An arginine juts from one of the target's helices, beside a strip of leucine and methionine side chains. The target is a winged helix DNA-binding protein from Candidatus Naiadarchaeales, possibly just one domain of it, and the binder is an 85-residue helical miniprotein. No binder here has been made or tested, and all structures and binding effects are predictions.

Target sequence: MPAKSEKSELEALFFRDKPARLLVHIKKEHRSYASVLSRQINATYAHTKEILDRMHSLGLVTFSKTGRTKYVTLTPVGKDLAEHFEALIFKRMGSK

Starting binder: SEEEIEEEEHKYELKFFMSQVMYLMKLMSLEKKIAEAEENGEDKEKEEFYKREYRRTLKAYMALIERFDRRMREIEERRRRIREQ

Predicted structure:
Amino acid sequence: MPAKSEKSELEALFFRDKPARLLVHIKKEHRSYASVLSRQINATYAHTKEILDRMHSLGLVTFSKTGRTKYVTLTPVGKDLAEHFEALIFKRMGSK
Amino acid sequence: SEEEIEEEEHKYELKFFMSQVMYLMKLMSLEKKIAEAEENGEDKEKEEFYKREYRRTLKAYMALIERFDRRMREIEERRRRIREQ
Repeated sequence: MPAKSEKSELEALFFRDKPARLLVHIKKEHRSYASVLSRQINATYAHTKEILDRMHSLGLVTFSKTGRTKYVTLTPVGKDLAEHFEALIFKRMGSK
Repeated sequence: SEEEIEEEEHKYELKFFMSQVMYLMKLMSLEKKIAEAEENGEDKEKEEFYKREYRRTLKAYMALIERFDRRMREIEERRRRIREQ
């Protein structure tokens, strides 16, 4: 009987919800467009925008502009939270 | 419809995310307090208090994740049944 991989189990515990996955993707890329992020988390553009607006209201992200283009970047609090998500995954993988 | 299920899923994931952030911020705060208490070496009772709070908070967070998993399985089952029609 094959066992689930430890990575798959940890992902199921901590990165199942699209908002948490979105936060981690924003951390990895420094600057992100909503259209790119929506594809990365497999969500509609409208749903992705709603998630980003909620993150903004929580103080986790900011929206910045370069010319006509809007980017999403992490606030210091958002970066700390994203790092904590990643640390929890690595701790669980290491202890199993 | 699948559109209604997708909207229900989205709204639930947003609510779950709010709770998730609350718990993770609390765990992060407790980790800092534990580290400070250990570094100072001043008050073993305070260190143990924060460790107990950390374990309680983590247990509550894991229970939240279990409820999320159940709800998502229910949503996926409904989606499967609609697609089989």

Every change is to the binder. Each variant is built on the current lead, the best design so far, and compared with it.

## Variant 1

Met18 to Ser shortens a side chain that rests on target Arg54 and Leu58. The variant is predicted to enhance affinity and becomes the current lead. Ser18 hydrogen-bonds to Arg54, whose charged tip probably suits a hydroxyl better than a greasy neighbor.

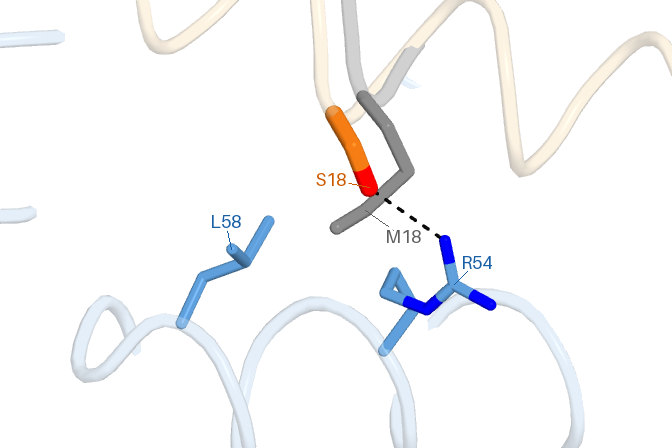
Met18 to Ser beside Arg54 and Leu58, with the old side chain gray, the new one orange and target residues blue. Each close-up shows one of several predicted models, with close polar atoms joined by dashes; a bond that most other predictions lack is treated as absent in the text.

## Variant 2

Tyr61 to His alters a ring that grazes target Phe85 and Leu88. Predicted affinity falls relative to the current lead. His61 grazes only Leu88. A more polar ring may suit this hydrophobic spot less, though such faint contacts explain little.

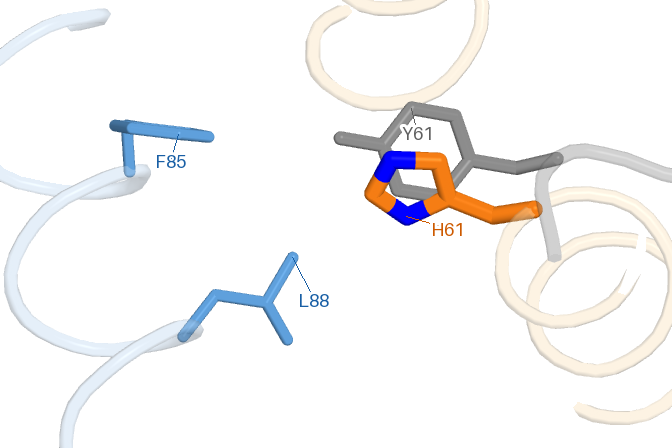
Tyr61 to His near target Phe85 and Leu88.

## Variant 3

His10 to Lys replaces a ring hydrogen-bonded to target His47 and Glu50. The modelled outcome for binding is a large loss. Lys10 lies against His47 but loses the hydrogen bonds, suggesting that histidine's geometry matters more than a positive charge near Glu50.

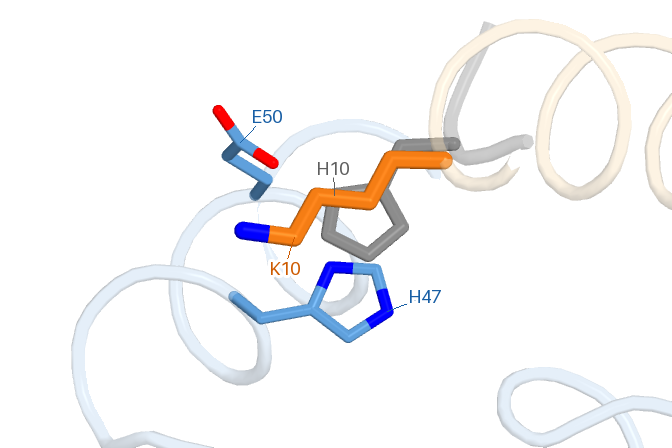
His10 to Lys with target His47 and Glu50.

## Variant 4

Leu27 to Lys, Tyr61 to Met and Arg73 to Val come together. The original residues, in order, touch target His84, brush Phe85 and Leu88, and sit against the like-charged Arg16. Judged against the current lead, the set confers much weaker predicted binding. No reliable complex emerges, so the cause is unclear.

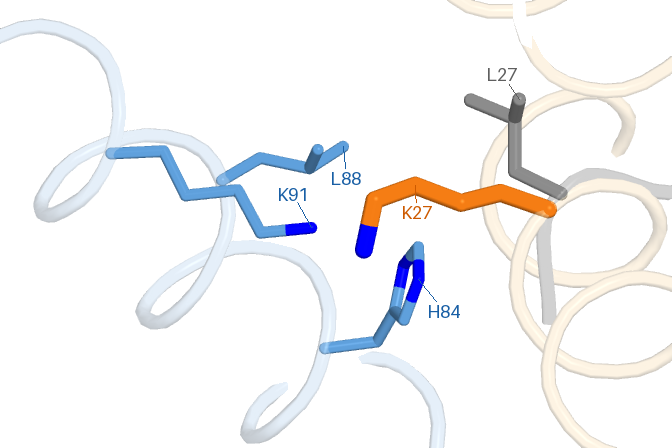
Leu27 to Lys, overlaid on the earlier pose, near target His84, Leu88 and Lys91.

## Variant 5

His10 to Asn, Glu13 to Tyr and Phe17 to Ile alter the first helix. His10 and Glu13 hydrogen-bond to target His47, while Phe17 nestles among Pro19, Met55, Leu58 and Leu60. The variant is predicted to lower affinity sharply. Its placement is uncertain, and disruption of either the polar network or the hydrophobic pocket could be responsible.

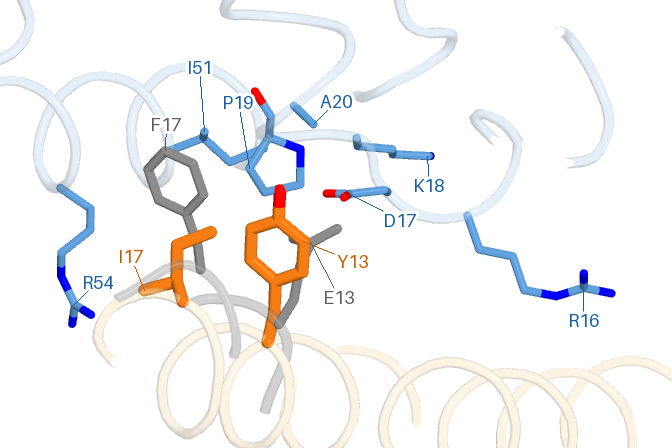
Phe17 to Ile and Glu13 to Tyr, overlaid on the earlier pose, near target Lys18, Pro19 and Ile51.

## Variant 6

Gln20 to Trp, Val21 to Ile and Phe68 to Ile are combined. Gln20 hydrogen-bonds to target Asp17, Val21 meets Leu58 and Leu81, and Phe68 covers Arg16 and Asp17. Computed affinity drops far below the current lead's. The model finds no convincing arrangement, perhaps because larger side chains crowd the center of the interface.

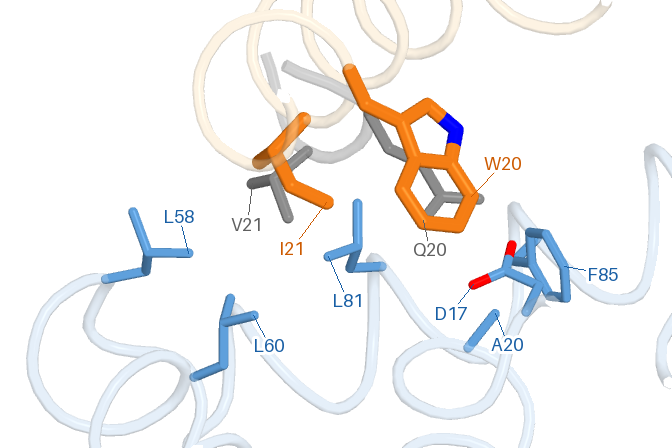
Val21 to Ile and Gln20 to Trp, overlaid on the earlier pose, near target Asp17, Leu58 and Leu81.

## Variant 7

Lys15 to Asp reverses a charge at the fringe of target Arg54. The predicted outcome for binding is essentially no change, and the current lead stays. Asp15 forms a salt bridge with Arg54, but an exposed ion pair may barely repay the cost of shedding water.

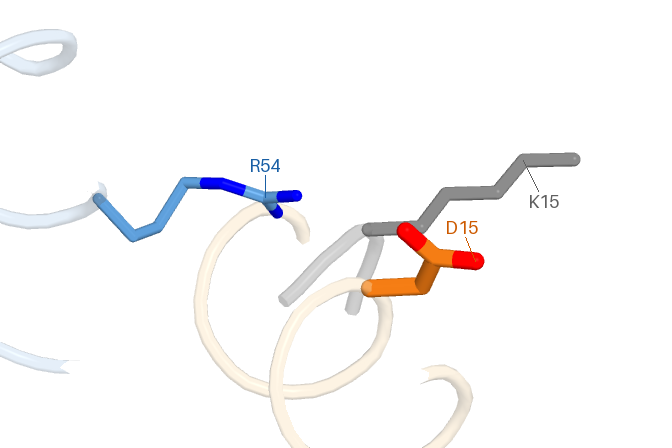
Lys15 to Asp with target Arg54.

## Variant 8

This variant joins Leu14 to Pro, Phe17 to Gln and Tyr54 to Met. Leu14 lies on target Glu50, Ile51 and Arg54, Phe17 fills its pocket, and Tyr54 skims Leu88 and Lys91. Against the current lead, expected binding is greatly diminished. No trustworthy pose results. Proline could distort the helix, and glutamine is a poor match for a hydrophobic pocket.

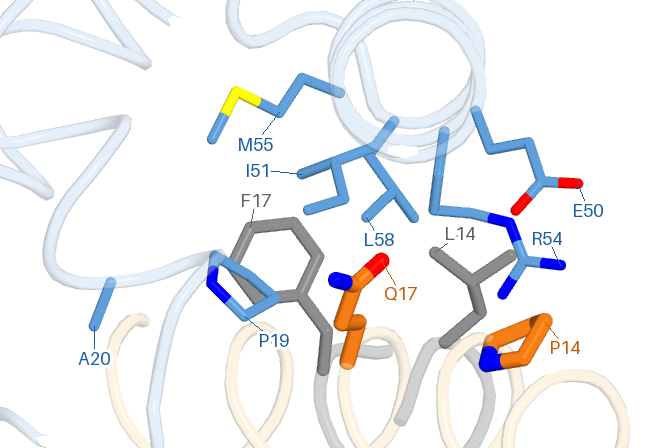
Phe17 to Gln and Leu14 to Pro, overlaid on the earlier pose, near target Pro19, Ile51 and Met55.

## Variant 9

Phe17 to Tyr adds a hydroxyl to the ring held by target Pro19, Met55, Leu58 and Leu60. The change is predicted to be strongly affinity-lowering. Even this small addition leaves the binder without a dependable placement, suggesting that the pocket lacks room or a partner for a polar group.

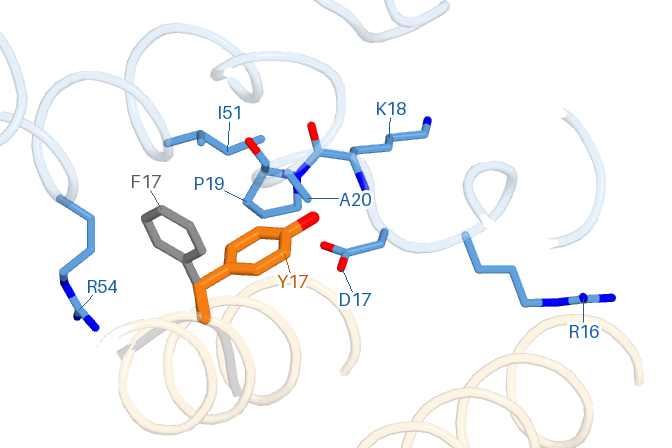
Phe17 to Tyr, overlaid on the earlier pose, near target Pro19, Ala20 and Ile51.

## Variant 10

Gln20 to Lys comes with Met28 to Gln and Glu31 to Asp. Gln20 bonds to target Asp17, Met28 spans Asp80, Leu81 and His84, and Glu31 hydrogen-bonds to His84. Modelled affinity decreases steeply from the current lead. The complex is too uncertain to read, though a more polar residue 28 and a shorter residue 31 might loosen this end.

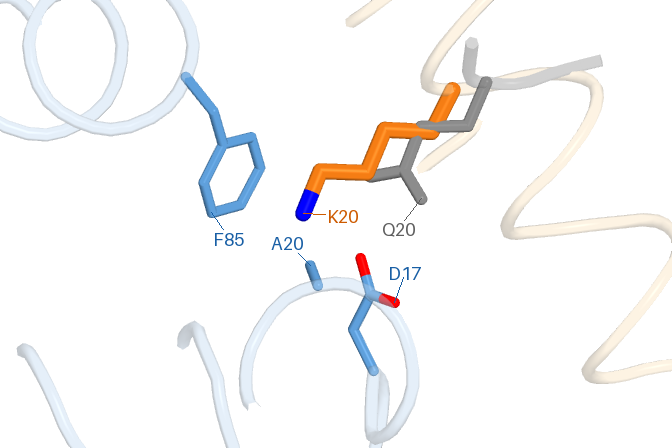
Gln20 to Lys, overlaid on the earlier pose, near target Asp17, Ala20 and Phe85.

## Variant 11

Ser18 to Ala, Leu24 to Trp and Met28 to Tyr replace the partner of target Arg54 and the side chains covering Leu81, Phe85 and His84. The computed outcome is a heavy loss of binding. Trp24 additionally reaches target Phe14, but Ala18 cannot hydrogen-bond to Arg54 and Tyr28 leaves Leu81. Either loss could outweigh the added packing.

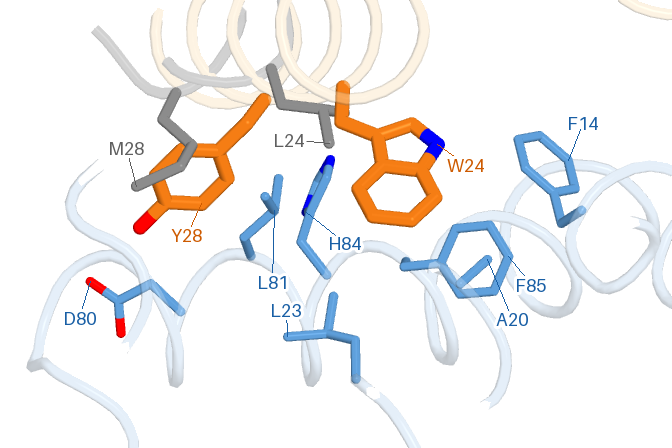
Leu24 to Trp and Met28 to Tyr with target Phe14, Leu81, His84 and Phe85.

## Variant 12

Phe16 to Met removes a ring lying against target Asp17. Compared with the current lead, it confers much poorer predicted binding. Met16 makes no lasting contact, and binder His10 and Glu13 lose their hydrogen bonds to target His47, though binder Glu7 gains one. The rigid ring may help seat the helix.

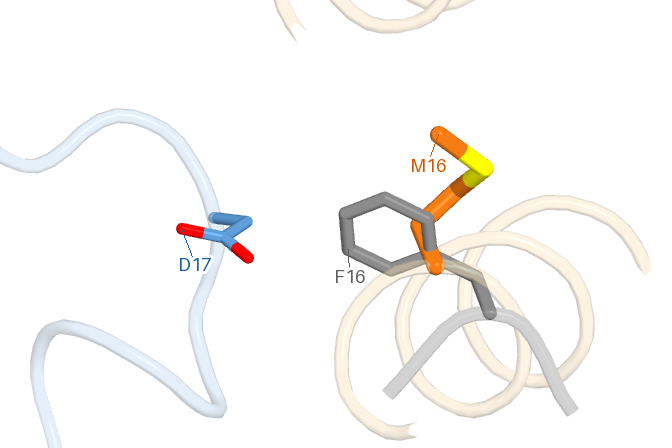
Phe16 to Met near target Asp17.

## Variant 13

His10 to Asn, Tyr61 to Arg and Met62 to Ile affect residues that, respectively, bond to target His47 and Glu50, graze Phe85 and Leu88, and touch Arg92. The variant is predicted to reduce affinity greatly. Asn10 loses the hydrogen bonds, Arg61 only skims Leu88, and Ile62 has no stable partner. The first echoes Lys10, although no change is isolated here.

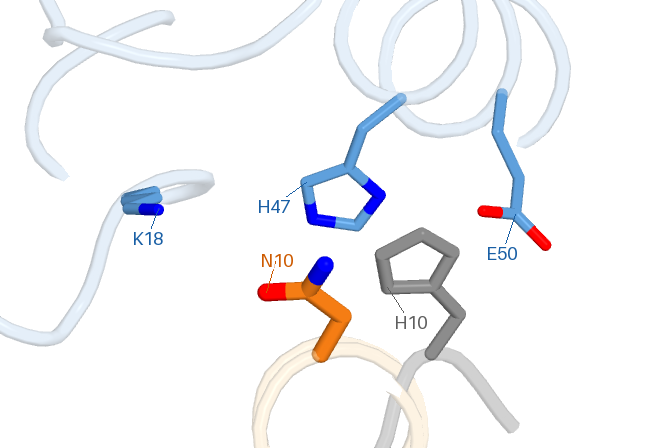
His10 to Asn with target Lys18, His47 and Glu50.

## Variant 14

Phe68 to Val, Asp69 to Glu and Met72 to Gln surround target Arg16, which Phe68 covers, Asp69 pairs with and Met72 brushes. Expected affinity is far below the current lead's. Val68 and Glu69 both lose steady contact, while Gln72 remains marginal. Keeping a negative charge appears insufficient to preserve the salt bridge in this setting.

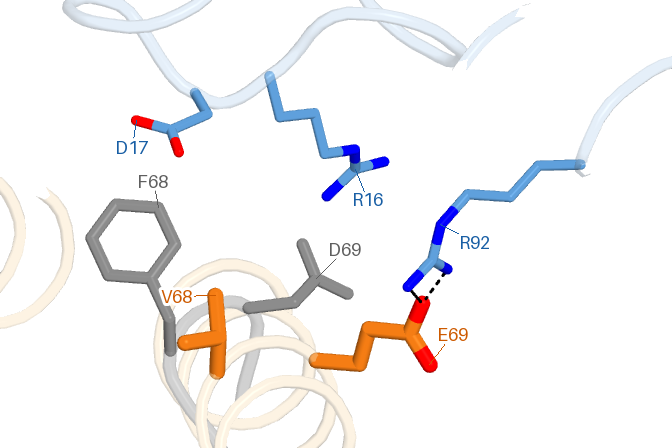
Phe68 to Val and Asp69 to Glu near target Arg16, Asp17 and Arg92.

## Variant 15

Leu58 to Tyr, Phe68 to Lys and Glu76 to Asp act on the second helix. Leu58 grazes target Leu88, Phe68 rests on Arg16 and Asp17, and Glu76 pairs with Arg16. The predicted outcome for binding is a loss. Tyr58 finds no steady partner, and Asp76 keeps its salt bridge. Lys68 pairs with Asp17, but the Gln20 bond to Asp17 and the Asp69 bridge to Arg16 disappear, possibly an unfavorable trade.

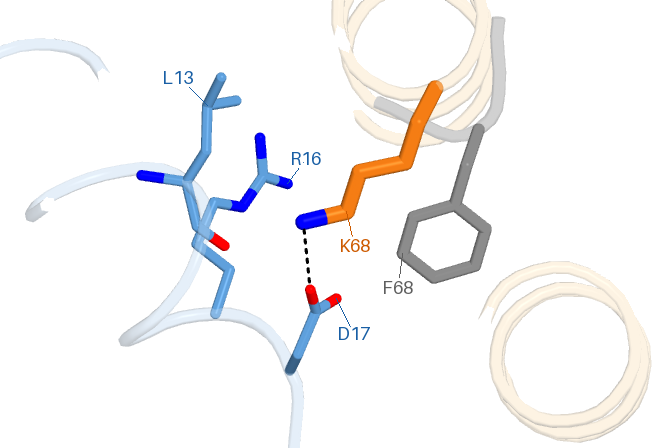
Phe68 to Lys with target Leu13, Arg16 and Asp17.

## Variant 16

Met62 to Pro replaces a side chain touching target Arg92. Judged against the current lead, modelled binding is greatly diminished. Pro62 holds no contact and, lacking a backbone amide hydrogen, probably disturbs the second helix.

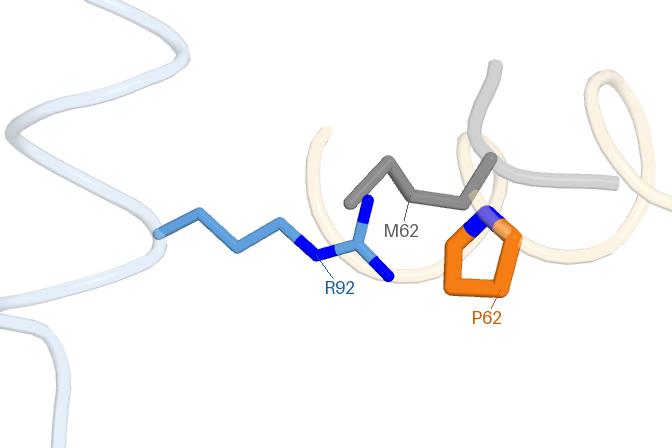
Met62 to Pro near target Arg92.

## Variant 17

Lys15 to Asp, Leu58 to Phe and Phe68 to Tyr are combined. Lys15 and Leu58 only brush target Arg54 and Leu88, respectively, while Phe68 lies on Arg16 and Asp17. The variant is predicted to enhance affinity and becomes the current lead. Asp15 pairs with Arg54, Phe58 meets target Pro2, Glu6 and Leu10, and Tyr68 settles on Leu13. Since Asp15 alone is neutral, the new packing against the target's N-terminal helix is the likelier cause, though neither aromatic change is isolated.

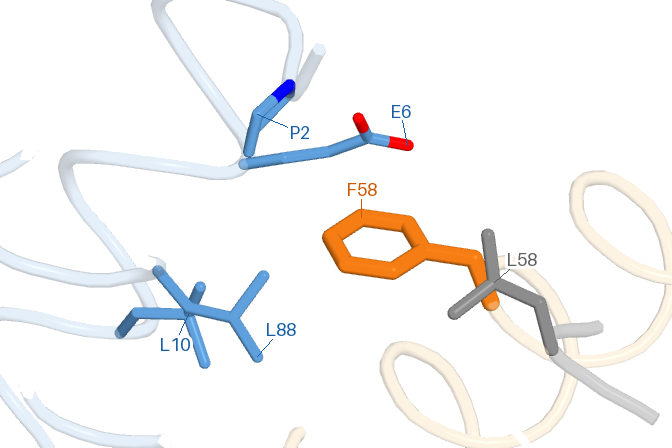
Leu58 to Phe with target Pro2, Glu6, Leu10 and Leu88.

## What the target wants

Variant 17 is the best design overall, with a confidently modelled interface and better predicted binding than the start. It carries Lys15 to Asp, Met18 to Ser, Leu58 to Phe and Phe68 to Tyr.

Final binder: SEEEIEEEEHKYELDFFSSQVMYLMKLMSLEKKIAEAEENGEDKEKEEFYKREYRRTFKAYMALIERYDRRMREIEERRRRIREQ

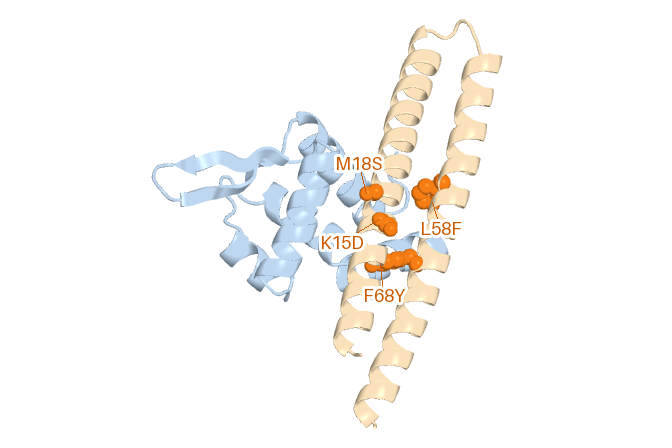
The final complex, with the target pale blue, the binder pale orange and changed side chains as orange spheres.

On the binder's first helix, the predictions favor Phe17 in the pocket of target Pro19, Met55, Leu58 and Leu60, with a ring at neighboring position 16. They favor histidine at 10 against target His47 and a small hydroxyl at 18 for Arg54, while an acid at 15 is optional. Binder Leu14 covers target Ile51, and Val21, Leu24 and Met28 line Leu81, although these positions are varied only in combinations.

On the second helix, the favored design sets aromatic residues at 58, 61 and 68 against target Leu10 and Leu13, and keeps Asp69 paired with Arg16. The predictions argue against a polar group at 17, proline within the helices, and giving up packing or hydrogen bonds merely to add complementary charge.